# A minibinder against a bacterial globin domain

An aspartate on one of the target's helices offers its negative charge beside a patch of leucine, valine and proline, with glutamates scattered around it. The target is a bacterial globin domain-containing protein, and the binder is a 91-residue helical miniprotein. Nothing here has been tested at the bench: structures and binding effects alike are computed.

Target sequence: MALNVELLQSSFALVAPRADELADYFYDRLFSDFPAVVPLFDAVEMPEQKKKLLASLKLVVENLRRPDVLESALKDMGLRHVDYGAREEHYPAVGQTLLKSLAHVAGDAWNPELTDAWAEAYSVVADLMLAGAEEVVVA

Starting binder: SPQEELLARQVSNFRYLISRYFATRRRMPALRREARDGEPRELARAWLAVARRLARHGQRLMRRRVANFRNPEVARLYRAFLREDARRRRQ

At the start, binder Arg20 and Arg27, on helix 1, form salt bridges with that aspartate, target Asp127. On helix 2, binder Trp47, Val50 and Leu54 cover the nonpolar patch. Each variant is made from the template, the best design so far, and compared with it. Swaps always refer to the binder.

## 1. L61N/R64Q

Predicted binding is essentially unchanged. Binder Leu61 rests against target Glu134, and Asn61 hydrogen-bonds to it instead. Binder Gln64 gives up the arginine's salt bridge and backbone hydrogen bond with that glutamate and leans on target Val138. The exchanges may cancel, or neither may matter much. The template stays.

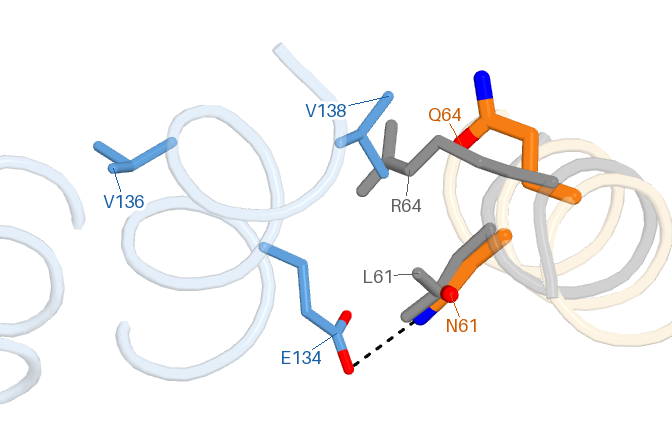
L61N/R64Q near target Glu134 and Val138, with old side chains gray, new ones orange and target residues blue. The close-ups each come from a single predicted structure, whose polar contacts are dashed; some don't hold up in repeat predictions, and the text doesn't count them.

## 2. R20L/L31Y

Predicted binding is far weaker. Leucine cannot keep binder Arg20's salt bridge with target Asp127, and tyrosine adds bulk where binder Leu31 meets target Met1 and Ala2. Either could be costly, but the variant cannot be placed reliably, so its contacts are unknown.

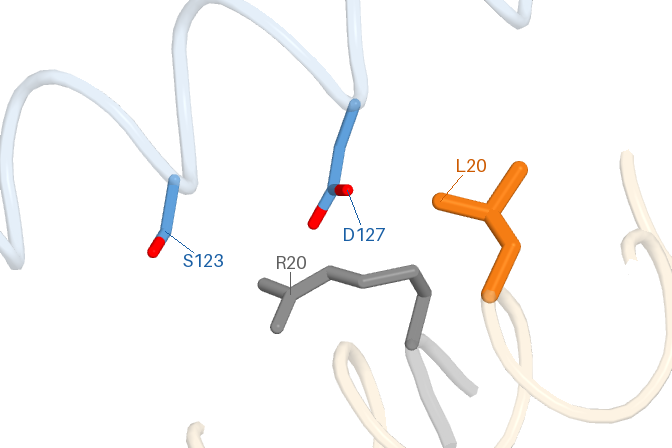
R20L beside target Ser123 and Asp127.

## 3. A46F/V50Y/R53Y

This variant comes out far behind in the prediction, with no dependable binding geometry. Binder Ala46 and Val50 are small residues against target Pro67, so aromatic rings may crowd that spot. Binder Arg53's salt bridge with target Glu71 is also removed.

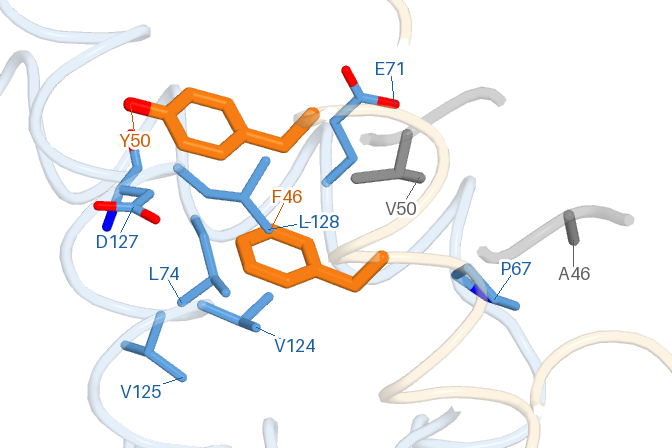
A46F/V50Y laid onto the template's pose, near target Pro67, Glu71 and Leu128.

## 4. Y16M/R27M/A30L

The result is a large predicted loss. In the template, binder Tyr16 lies against target Glu88 and Pro92, Arg27 pairs with target Asp127, and Ala30 touches target Met1. The swaps remove a ring and a charge while adding bulk, and no trustworthy complex emerges to separate their effects.

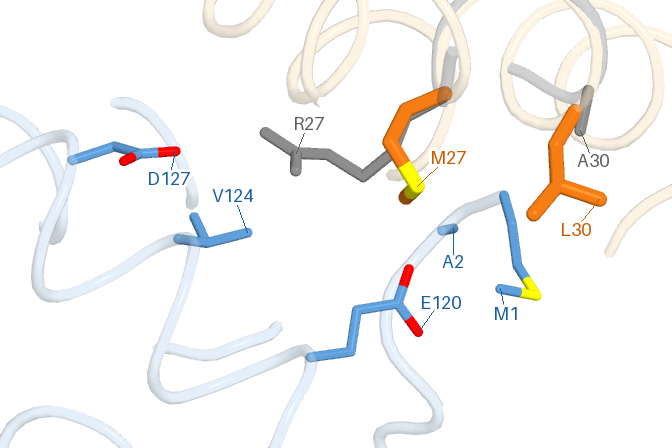
R27M/A30L overlaid on the template's pose, with target Met1, Ala2 and Asp127.

## 5. L31Q/A46E/R53N

The calculation strongly disfavors this variant and leaves its placement uncertain. Polar groups replace binder Leu31 and Ala46, which contact the target's N-terminus and Pro67 respectively. Binder Asn53 also lacks the charge to pair with target Glu71, so both nonpolar and ionic contacts plausibly suffer.

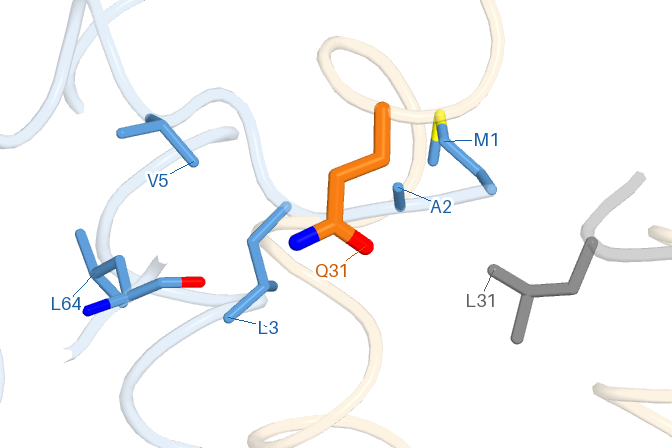
L31Q superimposed on the template's pose, near target Met1, Ala2 and Leu3.

## 6. E34D/L43Q/R53M

Binding is predicted to be much weaker. Binder Met53 still lies against target Glu71 and reaches Lys75, but forms no salt bridge. Binder Gln43 keeps target Arg65 and loses Pro67, while position 34 only grazes the target's N-terminus before and after. The missing charge is one suspect among these changes.

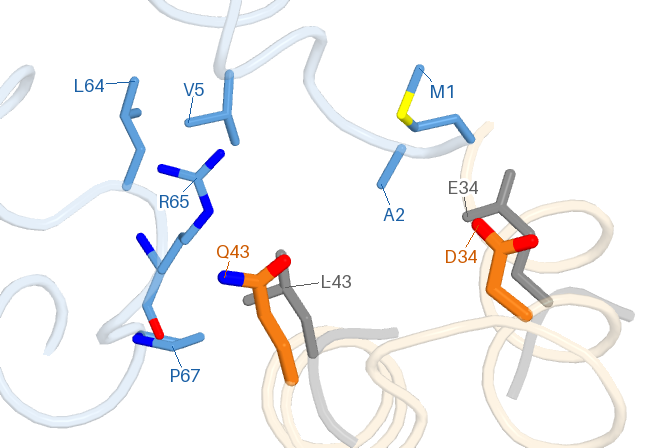
L43Q/E34D near target Met1, Ala2, Arg65 and Pro67.

## 7. L31V/R53Y

A large predicted loss follows. The shorter binder Val31 withdraws from target Met1 and scarcely reaches Ala2. Binder Tyr53 leaves target Glu71 to hydrogen-bond with Lys75 and touch Ala131. These new contacts apparently do not repay the lost packing and salt bridge.

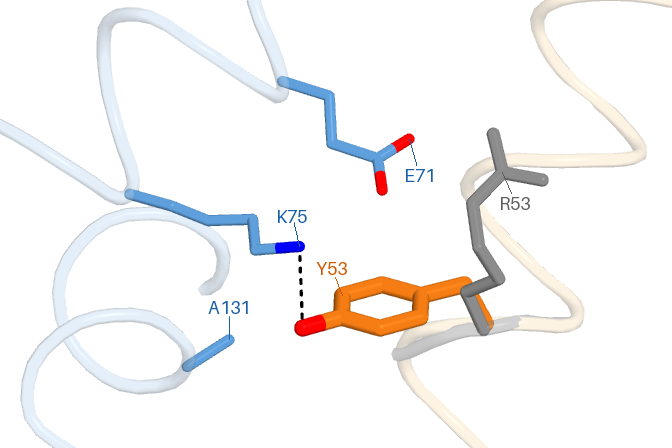
R53Y among target Glu71, Lys75 and Ala131.

## 8. L61N/R63A

The pair falls far behind in the prediction, without a reliable pose. Binder Asn61, replacing the leucine beside target Glu134, was tolerated alongside R64Q. That casts suspicion on R63A, yet binder Arg63 has no consistent target contact. The contacts do not explain this result.

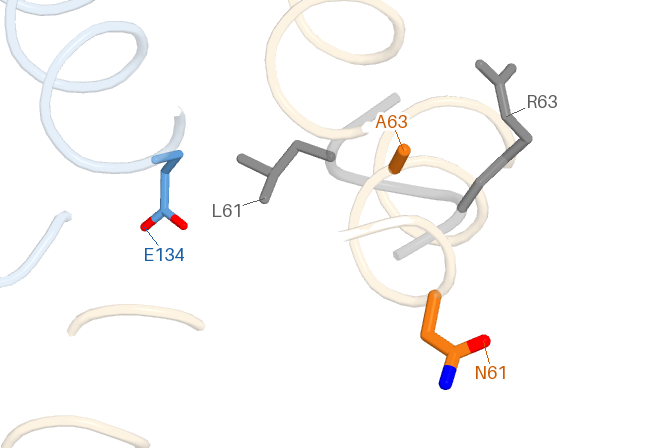
L61N/R63A laid onto the template's pose, with target Glu134.

## 9. R20W/A30M/V50K

Predicted binding weakens sharply, and the variant's position is unresolved. Binder Trp20 cannot form the arginine's salt bridge with target Asp127, and Met30 enlarges the residue facing target Met1. Binder Lys50 puts a charge where valine meets target Pro67 and Leu128, probably a poor setting for one.

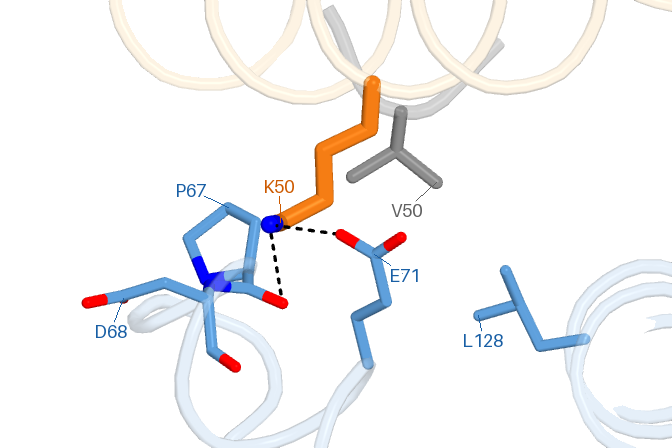
V50K near target Pro67, Glu71 and Leu128.

## 10. Y16W/L54K/L61K

These swaps are heavily disfavored by the calculation. Binder Trp16 keeps target Glu88 and Pro92 and spreads onto Tyr91, Ala126 and Leu130. Binder Lys54 and Lys61 form salt bridges with target Asp127 and Glu134 respectively, but position 54 loses target Leu128. Burying charged groups in place of leucine may cost more than the new pairings return.

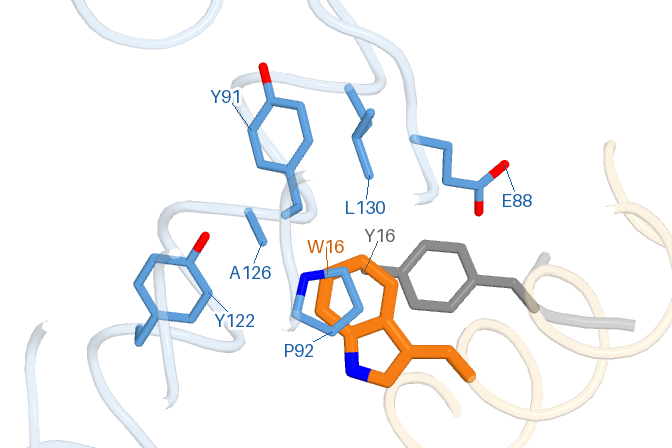
Y16W near target Glu88, Tyr91, Pro92 and Leu130.

## 11. A46G/G58Q/L61V

Predicted binding is stronger. Binder Gly46 retreats from target Pro67, Gln58 brushes target Asp127, and Val61 keeps the leucine's contact with target Glu134. Elsewhere, binder Arg20 gains a hydrogen bond to target Ser123, and Arg27 settles against target Glu120 and Val124. The binder may seat better overall, though no single swap can be credited. This becomes the template.

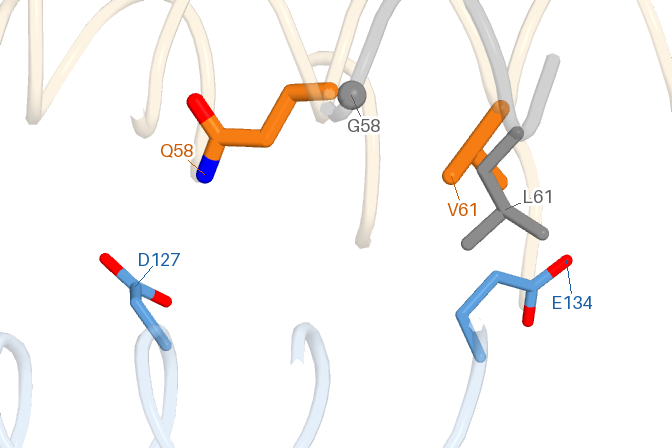
L61V/G58Q beside target Asp127 and Glu134.

## 12. R20K/L54F

This variant comes out behind in the prediction. Binder Lys20 preserves the hydrogen bond to target Ser123 and the salt bridge with Asp127, but not the arginine's close packing there. Binder Phe54 trades target Leu128 for Ala131. Keeping charge and nonpolar character seems insufficient when shapes change.

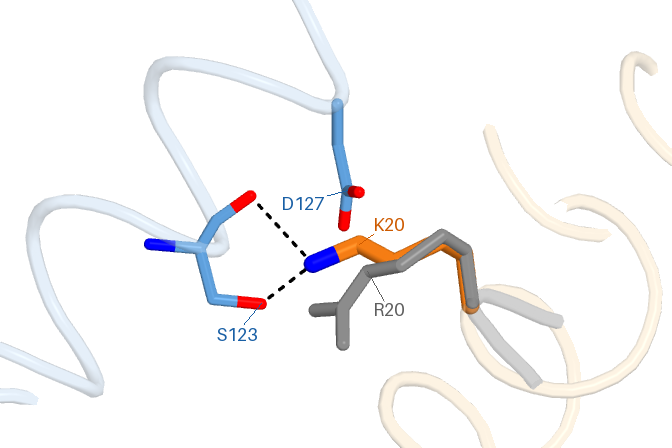
R20K beside target Ser123 and Asp127.

## 13. A30F/R53L/R65Y

The calculation gives a large predicted loss. Binder Phe30 improves on alanine's contact with the target's N-terminus. However, binder Leu53 forfeits the salt bridge with target Glu71, and Tyr65 forfeits those with target Glu88 and Glu134. Removing positive charge from this acidic surface probably outweighs the added packing.

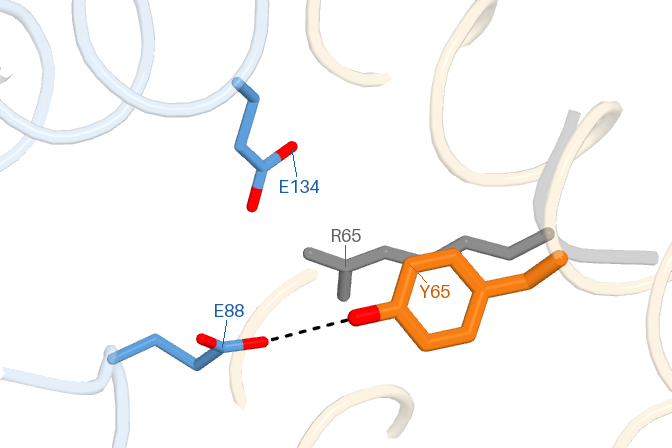
R65Y near target Glu88 and Glu134.

## 14. Y16F/R64V

Here there is a predicted gain. Binder Phe16 retains target Glu88 and Pro92, suggesting that the tyrosine's hydroxyl is dispensable. Binder Val64 touches target Val138, as Arg64 does in the current template. Meanwhile, binder Arg20 loses its hydrogen bond to target Ser123 but gains Leu130 and a salt bridge with Glu134, which may help. Both swaps are carried forward.

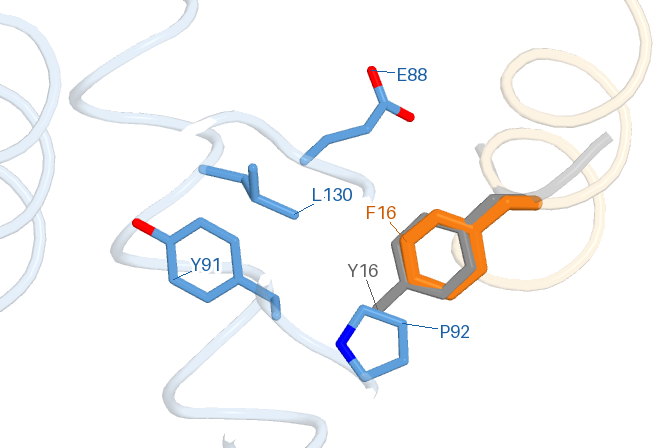
Y16F near target Glu88, Pro92 and Leu130.

## 15. L54I/H57Y

Predicted binding is weaker. Binder Ile54 keeps the leucine's partners, target Asp127 and Leu128. Binder Tyr57 exchanges histidine's hydrogen bond with target Glu134 for bonds to Lys75 and Glu135. Binder Arg20 also loses target Leu130 and Glu134, so the cost may lie in loosening the network around that glutamate.

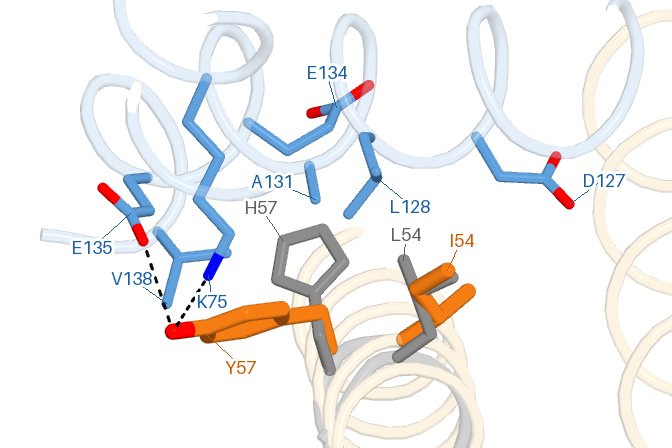
H57Y/L54I near target Lys75, Leu128, Glu134 and Glu135.

## 16. L43E/H57R/Q58L

The prediction puts this variant far behind. Binder Glu43 forms a salt bridge with target Arg65 but drops the leucine's contacts with Met1 and Pro67. Binder Arg57 loses the hydrogen bond to target Glu134, and Leu58 drifts clear of target Asp127. Binder Arg20 again loses target Leu130 and Glu134, and the new ion pair apparently cannot compensate.

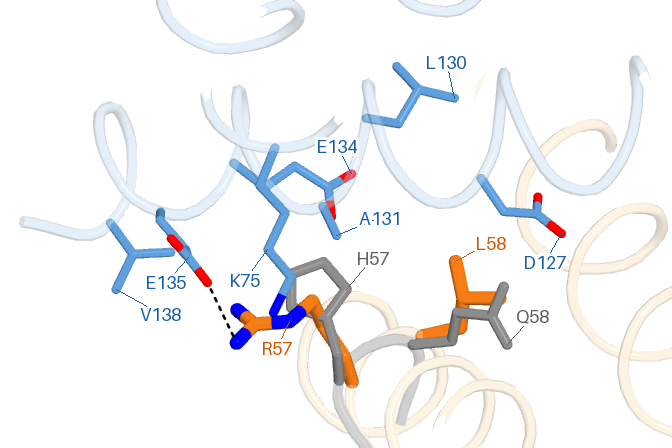
H57R/Q58L near target Asp127, Ala131, Glu134 and Glu135.

## 17. P40S/A49G

The calculation favors this variant. Neither binder position 40, in a loop, nor 49, in helix 2, has a lasting target contact before or after. Elsewhere, binder Thr24 gains a hydrogen bond to target Asp127, and Arg9 lies against target Glu89, though also near the like-charged Arg87. A backbone adjustment is possible, but direct contacts offer no explanation. This is the new template.

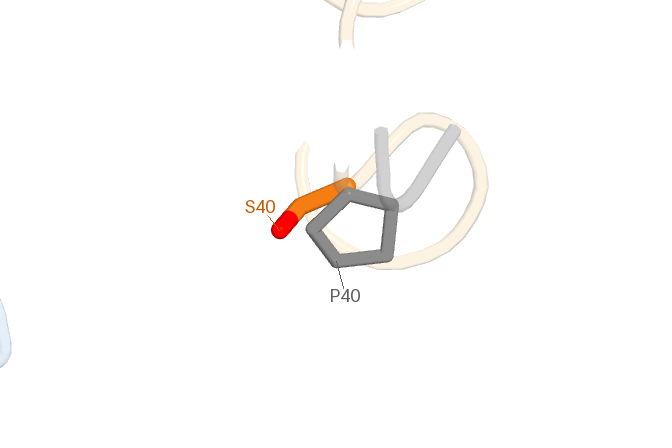
P40S, with no target residue close enough to draw.

## 18. T24N/L43A

The variant is level with the template in the prediction. Binder Asn24 loses threonine's hydrogen bond to target Asp127, and Ala43 keeps target Arg65 but not Pro67. Binder Glu34 and Trp47 pick up target Met1, perhaps offsetting the losses. The template is retained.

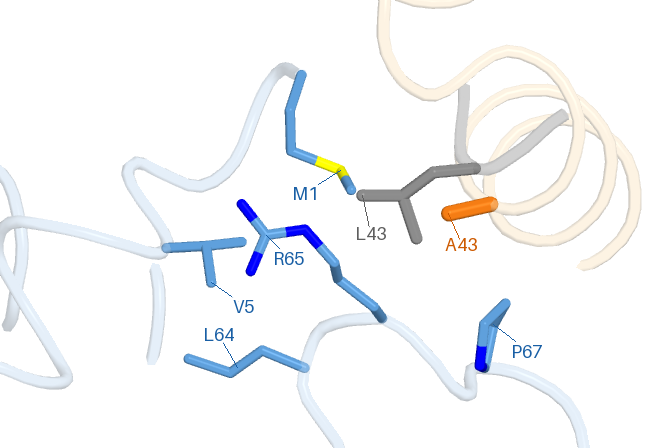
L43A near target Met1, Arg65 and Pro67.

## 19. R9K/N13H

Predicted binding holds about steady. Binder Lys9 loses the salt bridge with target Glu89 and remains near Arg87. Binder His13 reproduces asparagine's contact with target Glu88 and hydrogen bond to Glu89. This edge of the interface seems tolerant, and neither swap is kept.

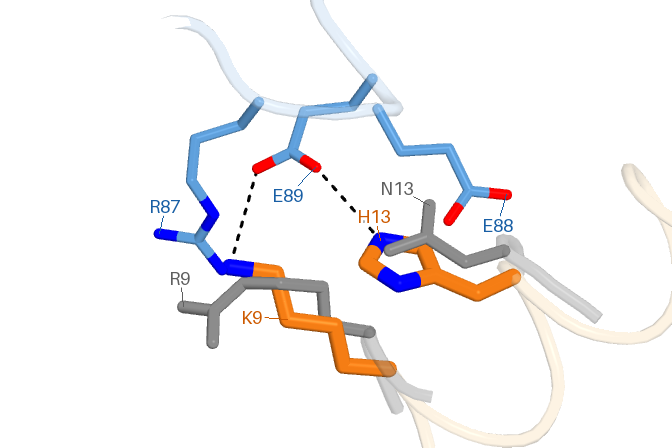
N13H/R9K beside target Arg87, Glu88 and Glu89.

## What the predictions favor

The best design is variant 17, which carries Y16F/P40S/A46G/A49G/G58Q/L61V/R64V and has far stronger predicted binding than the start.

Final binder: SPQEELLARQVSNFRFLISRYFATRRRMPALRREARDGESRELARGWLGVARRLARHQQRVMRVRVANFRNPEVARLYRAFLREDARRRRQ

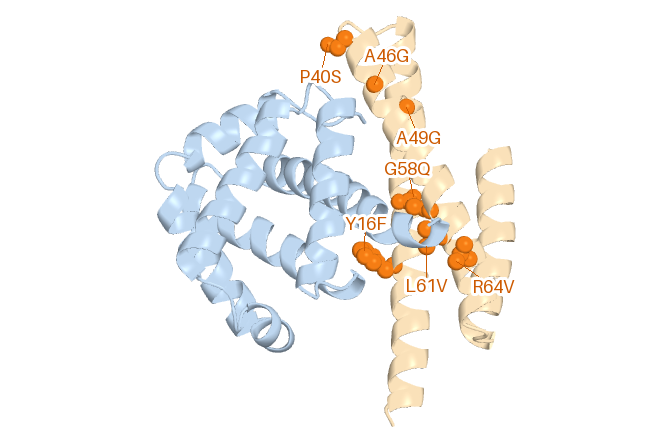
The final complex, with the target pale blue, the binder pale orange and changed side chains as orange spheres.

The predictions favor arginines facing the target's acidic residues. Binder Arg20 pairs with target Glu88, Asp127 and Glu134, and Arg27 with target Glu120 and Asp127. Binder Arg53 meets target Glu71, and Arg65 meets target Glu88 and Glu134. Every variant replacing one of these falls behind, though always with other swaps present.

They also favor closely fitting nonpolar side chains. Binder Trp47, never varied, covers target Leu3, Leu64, Pro67, Leu70 and Val124, with Val50 and Leu54 against target Leu128. Binder Phe16 suits target Pro92 and Leu130, and Leu31 suits the target's N-terminus. Histidine at binder position 57 supplies a hydrogen bond to target Glu134, while valine serves at 61 and 64. Binder positions 9, 13 and 24 appear more forgiving.

The calculations argue against bulky or charged residues at binder positions 46, 50 and 54, against glutamine or glutamate at 43, and against trading nonpolar packing for extra salt bridges.